Side-chain replacements in an antibody Fv against ferrous iron transport protein A

The target is ferrous iron transport protein A from Eubacteriales: MKGIYIPLNRVKTGQTCIVQELNATGPERRRMLDLGFIKDTEVKVMRRSPLGDPTAYFIRNTIIALRKEEASKILVKVNS

The starting Fv, numbered sequentially along each chain, is: VH: EVQLQESGAELMKPGASVKISCKATGYTFTSYNIEWIKQRPGHSLEWIGEIRPKTGKTYYNEKVKGKVTFTADASSNTAYMQLSSLTSEDSAVYYCARYLSVMDYWGQGTTLTVSS VL: DIELTQSPATLSVTPGDSVSLSCRASQSEVDVPHWYQQKSHESPRLLIKYTDERESGIPSRFSGSGSGTDFTLSINSVETEDFGVYFCQQSGYNSTTFGGGTKLDIK

Computed backbone of the complex, before any changes:
């Protein structure tokens, strides 16, 4: 199965995806790597705030809130 | 600067085989997939398939199964598409494109003419 | 597999007109359509990604919208360099699909 690749901010609430690539650079990239957004890591979209941003993500047994801008730089593969 | 440079135009006879190359520069070759797209004159774009240079995995459109073979050479940053048993239906422009979630950079296209 | 139906097949307009190009998907998917422009004798060029995000360097007169299965590319005040063919594209789990294209011609 080829799979579908999209930015993390476009994955629907409740879905699970796998990190494929970081388009972030410099300090932002280092922060995302430190948080565990490493290739092949599983992420679950937990919930969005009432205003639609930020969104809570479950990754490596931790919940991380990311704004749309931040999440858009994390490319993921969505399994069916 | 990201660039995909395809090999030159080909004039081929029916029944022959041809190999089209797509050389990538300006980015890490193994970090992106390469898509191959066919366009016959006056027709839409048709997805042929994808190769993932990092793993060598390939995915083909069912319509072209058995017709095409993709390879990639990470040492030369080049992807290849081989077409076999050529017919006039294979006459088209063939594009390669870089892909993770969109096709953001495209080659210039390789024109293949299959003429008896 | 997803089928993408673009309409109309051809639009004939005068520079300065505003137009809307339609792309309809046979089913909703996790990915959403992206839009490409192809001018005569050129490679396709990415215009709009993820339905509504302009690619860097694309003029603001291009915009995208839509949801579910119905998507639109809008061009406000068409310029002479905009004539060509526009394709929508969407990835599925096993394949990638392009629409049939809309040709934007000078009237």
């Amino acid at each position: 199965m080829k799979g579908i690749y999209i930015p993390l901010n476009r994955v629907k609430t409740g879905q699970t995806c796998i990190v494929q690539e970081l388009n972030a650079t410099g300090p932002e990239r280092r922060r995302m790597l430190d948080l565990g957004f490493i290739k092949d890591t599983e992420v679950k979209v937990m919930r969005r705030s009432p205003l639609g941003d930020p969104t809570a993500y479950f990754i490596r047994n931790t919940i991380i809130a990311l704004r749309k801008e931040e999440a858009s730089k994390i490319l993921v593969k969505v399994n069916s | 600067e990201v660039q995909l440079q395809e090999s030159g135009a080909e004039l081929m006879k029916p029944g022959a085989s041809v190999k089209i190359s797509c050389k990538a520069t300006g980015y890490t070759f193994t970090s992106y997939n390469i898509e191959w797209i066919k366009q016959r004159p006056g027709h839409s774009l048709e997805w042929i398939g994808e190769i993932r240079p990092k793993t060598g995995k390939t995915y083909y459109n069912e319509k072209v199964k058995g017709k095409v073979t993709f390879t990639a050479d990470a040492s030369s940053n080049t992807a290849y598409m081989q077409l076999s048993s050529l017919t006039s239906e294979d006459s088209a422009v063939y594009y390669c494109a870089r892909y993770l979630s969109v096709m953001d950079y495209w080659g210039q296209g390789t024109t293949l003419t299959v003429s008896s | 597999d997803i089928e993408l139906t673009q309409s109309p097949a051809t639009l004939s307009v005068t520079p300065g007109d505003s137009v809307s190009l339609s792309c309809r998907a046979s089913q909703s998917e996790v990915d959403v359509p992206h839009w490409y422009q192809q001018k005569s004798h050129e490679s396709p060029r990415l215009l709009i990604k993820y339905t509504d995000e302009r690619e860097s360097g694309i003029p603001s007169r291009f915009s995208g919208s839509g949801s579910g299965t119905d998507f639109t590319l809008s061009i406000n005040s068409v310029e002479t360099e905009d004539f060509g063919v526009y394709f929508c594209q969407q990835s599925g789990y096993n394949s990638t699909t392009f629409g049939g294209g809309t040709k934007l011609d000078i009237k």

All structures here are predicted, and every binding outcome is computed from their interfaces rather than measured.

The first design, VL E53V/Y93D, is predicted to bind far worse than the starting Fv, which remains the incumbent. Originally, VL E53 forms a salt bridge with target R10, while VL Y93 lies against target M1, I4, N79 and S80 and pairs its backbone with target K2 and G3. The variant cannot be placed reliably. Losing the charge pair, trading an aromatic ring for a small acid, or both could be responsible.

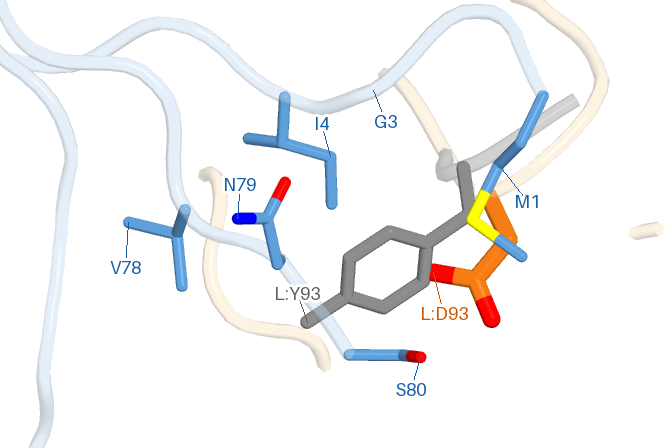
VL Y93D is overlaid on the earlier pose near target M1, I4, N79 and S80, with the old side chain gray, the new one orange and target residues blue. Only one of the repeated predictions is pictured each time, with dashes for its possible hydrogen bonds; only those that persist from model to model count as bonds in the text.

The predicted outcome of VH R52Y is a large loss of binding. The arginine hydrogen-bonds to target Y5 and the backbone of target K2, whereas tyrosine yields no dependable pose. A rigid ring probably cannot reproduce those bonds, even though it removes a positive charge near target K77.

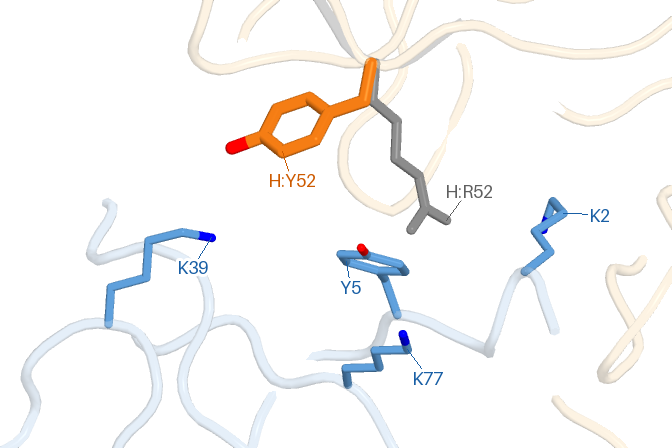
VH R52Y is overlaid on the earlier pose beside target K2, Y5, K39 and K77.

Modelled affinity following VL E53V/S91P turns out higher, and this design becomes the incumbent. VL V53 gives up the salt bridge to target R10, but VL P91 rests against target I4, which the serine only grazed. Elsewhere, VH E50 gains a salt bridge with target K2, VL V32 meets target I6, and VH K54 leaves target K39. Better nonpolar packing may explain the gain, although neither replacement is tested alone.

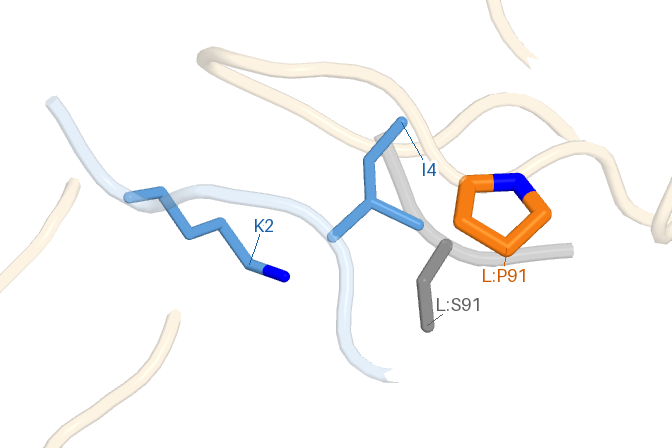
VL S91P is shown with target K2 and I4.

For VH S101Y, computed affinity is sharply down. The serine sits against target Y5 and L75, and with tyrosine the complex has no convincing arrangement. There may simply be too little room for a ring.

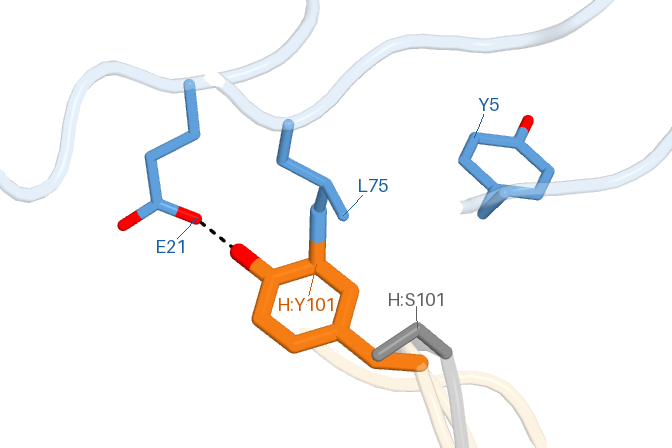
VH S101Y is shown with target Y5, E21 and L75.

The VH Y99T variant is predicted to bind better and becomes the incumbent. The tyrosine only brushes target K2, and threonine makes no lasting contact. VH L100 now packs against target Y5 and VL V30 against target I6, while the VH E50 salt bridge and the hydrogen bond from VH R52 to target Y5 disappear. The benefit seems indirect, with the smaller residue perhaps letting nearby loops settle differently.

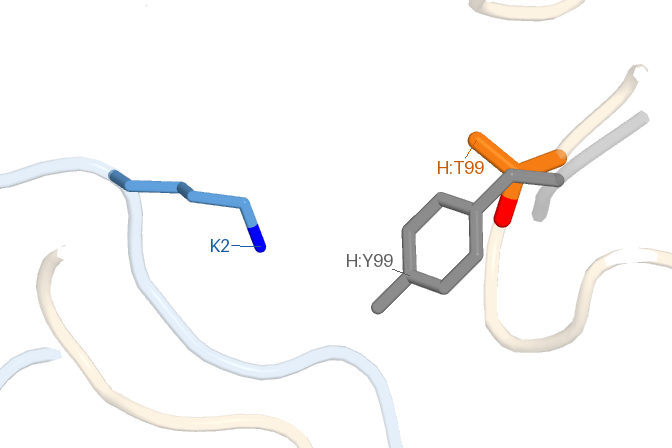
VH Y99T is shown with target K2.

The outcome of VH S101T/VL P91V is a large predicted loss of binding. In the incumbent, VH S101 touches target Y5 and L75, and VL P91 touches target I4. The variant has no trustworthy pose. An extra methyl group may crowd the first site, or losing proline may loosen the loop at the second.

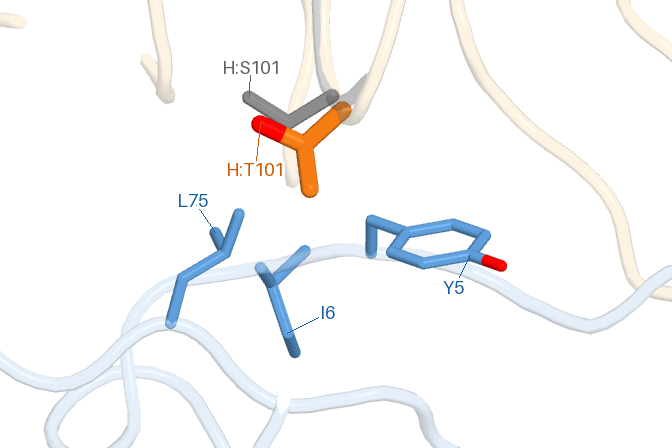
VH S101T is overlaid on the earlier pose near target Y5, I6 and L75.

Expected affinity following VL V53I is essentially unchanged, so the incumbent keeps valine. Both side chains only skim target R10, leaving the added carbon little to do.

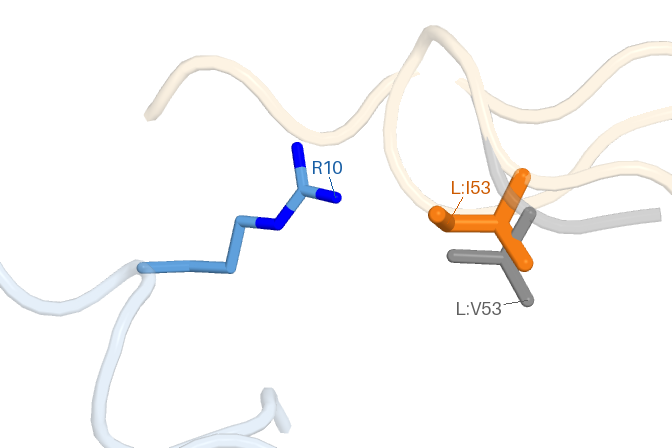
VL V53I is shown with target R10.

With VL P33S, predicted affinity goes up, and the replacement joins the incumbent. Neither residue contacts the target consistently. However, VL S28 gains a backbone hydrogen bond with target K12, and VH R52 recovers its bond to target Y5 and no longer sits near the like charge of target K2. VL V32 loses its contact with target I6. Removing proline's backbone restriction plausibly lets CDR-L1 adjust.

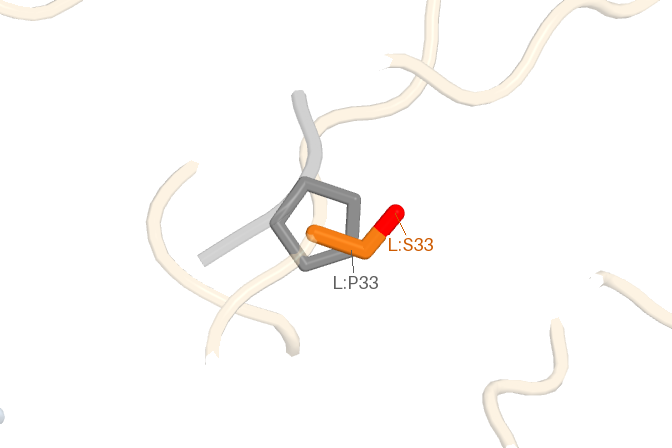
VL P33S is shown with no target residue close enough to draw.

The VL E29N variant is predicted to bind about as well and is not kept. Glutamate lightly touches target I4, K12 and Q15. Asparagine makes a backbone hydrogen bond with target K12, which also gains a salt bridge from VL D31. Renewed repulsion between VH R52 and target K2 may offset these additions.

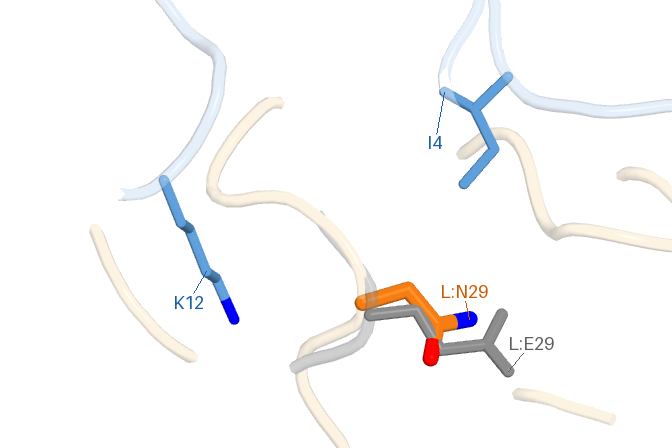
VL E29N is shown with target I4 and K12.

The computed outcome of VH E50R/VL T51S is a large loss of binding. VH E50 lies at the edge of target K2 and VL T51 at the edge of target R10, and the variant finds no reliable placement. Reversing a charge near a lysine is the likelier cause, but the pair cannot be separated.

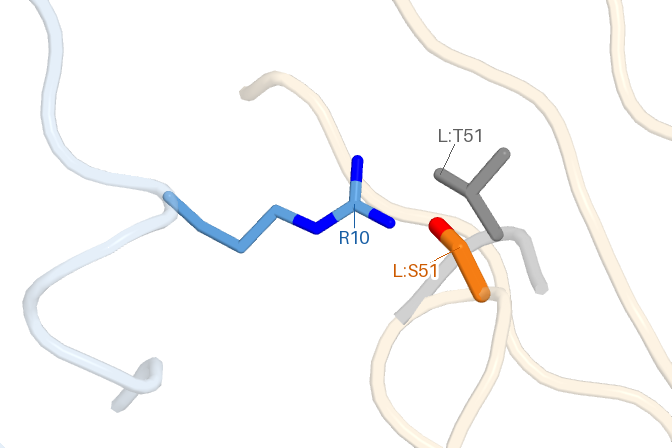
VL T51S is shown with target R10.

Predicted affinity following VL Y93L is about the same, and tyrosine stays. Leucine loses the contact with target V78 and the hydrogen bond to target Q15. It keeps the packing against target M1, I4, N79 and S80 and the backbone pairing with target K2 and G3, suggesting that these matter more than the hydroxyl.

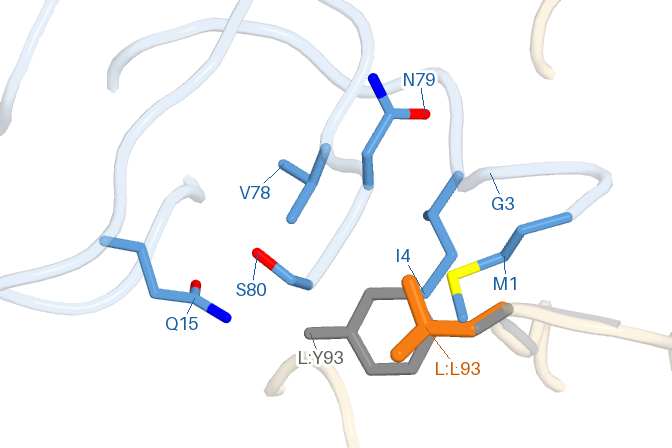
VL Y93L is shown with target M1, I4, Q15, V78, N79 and S80.

For VH S101L, modelled affinity falls steeply. Serine rests against target Y5, whereas leucine holds no stable contact. As with tyrosine and threonine, the larger side chain seems not to fit the site.

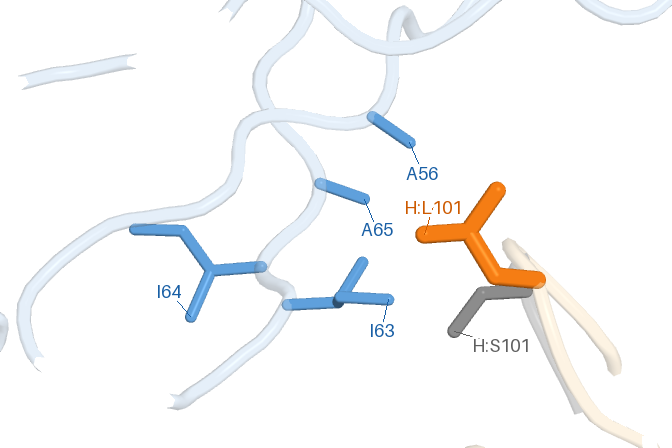
VH S101L is shown near target A56, I63, I64 and A65, with the old binder overlaid on the new pose.

The VL Y50V/Y93K variant is predicted to bind worse. VL V50 retains the contact with target P7 and the backbone hydrogen bond to target R10, and adds packing against that arginine. VL K93 keeps its backbone pairing but loses target Q15, V78 and N79, while VH Y59 loses target M1. Lysine may suit this partly nonpolar patch poorly, though the valine could also contribute.

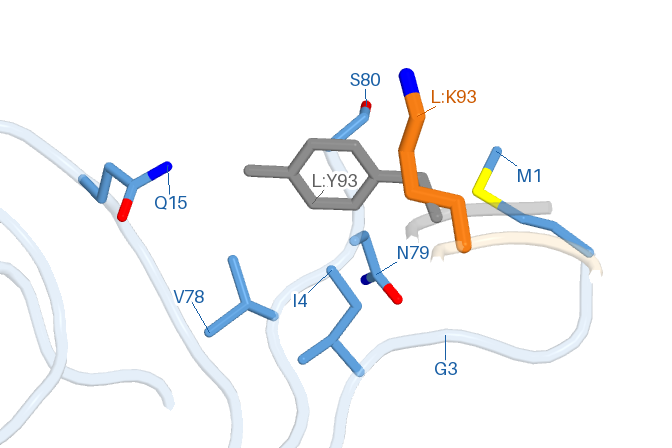
VL Y93K is shown with target M1, I4, Q15, V78, N79 and S80.

The outcome of VL S95D is no real change in predicted binding, and the incumbent stands. Like serine, aspartate only grazes target K2, forming no salt bridge despite its opposite charge. A new backbone hydrogen bond between VL G92 and that lysine brings no evident benefit.

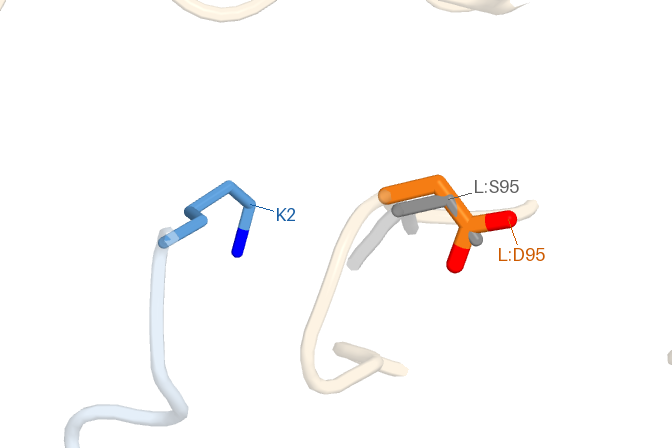
VL S95D is shown with target K2.

Computed affinity following VL P91W/G92Y turns out far lower. VL P91 sits against target I4, and VL G92 lies close to target K2, G3 and I4. With two large rings there, no credible pose emerges. They probably crowd the target or distort the loop that presents VL Y93.

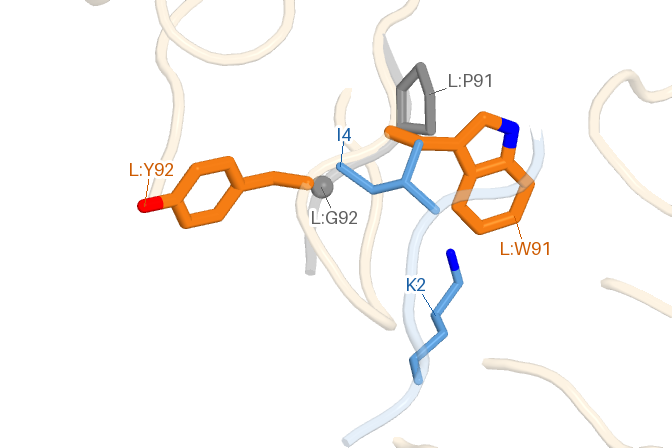
VL P91W/G92Y is overlaid on the earlier pose beside target K2 and I4.

With VL S28T, predicted affinity is flat, so serine stays. The backbone hydrogen bond with target K12 fades to a light touch, and VH R52 loses its bond to target Y5. The contacts do not explain why these losses cost so little.

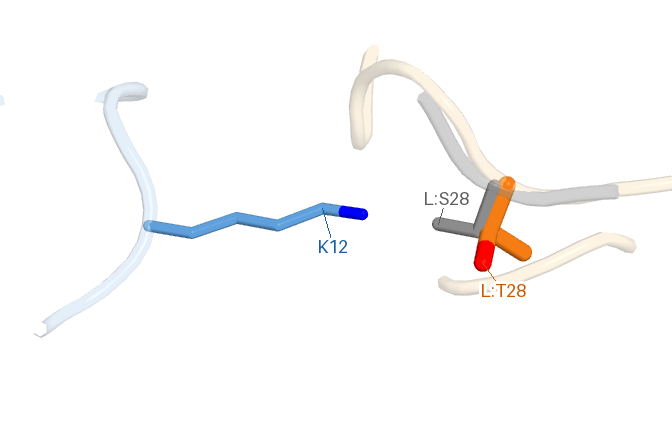
VL S28T is shown with target K12.

The best design overall carries VH Y99T and VL P33S/E53V/S91P. Its interface is modelled with confidence, and it is predicted to bind far better than the starting Fv.

Its sequence is: VH: EVQLQESGAELMKPGASVKISCKATGYTFTSYNIEWIKQRPGHSLEWIGEIRPKTGKTYYNEKVKGKVTFTADASSNTAYMQLSSLTSEDSAVYYCARTLSVMDYWGQGTTLTVSS VL: DIELTQSPATLSVTPGDSVSLSCRASQSEVDVSHWYQQKSHESPRLLIKYTDVRESGIPSRFSGSGSGTDFTLSINSVETEDFGVYFCQQPGYNSTTFGGGTKLDIK

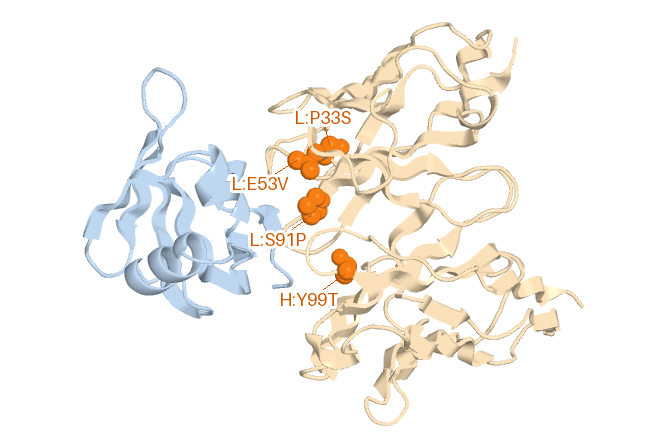
The final complex shows the target in pale blue and the binder in pale orange, with side chains that differ from the start as orange spheres.

The predictions favor a binder that covers the target's N-terminal stretch with nonpolar packing and backbone hydrogen bonds. VL 93 suits a large hydrophobic residue, tyrosine or leucine, lying on target M1 and I4 with its backbone paired to target K2 and G3. Compact VL V30 and P91 also cover target I4, VL Y50 meets target P7, and acidic VL D52 pairs with target R10. Aromatic VH W47 and Y59 flank target K2, while target Y5 takes a hydrogen bond from VH R52 and packing from VH L100 and the small VH S101. Just behind the interface, threonine at VH 99 and serine at VL 33 are favored without steady contacts of their own.

The predictions disfavor enlarging VH S101 or putting tyrosine at VH 52. Less certainly, because the evidence comes from paired replacements, they also disfavor a charge at VL 93, arginine at VH 50, and bulky rings at VL 91 and 92.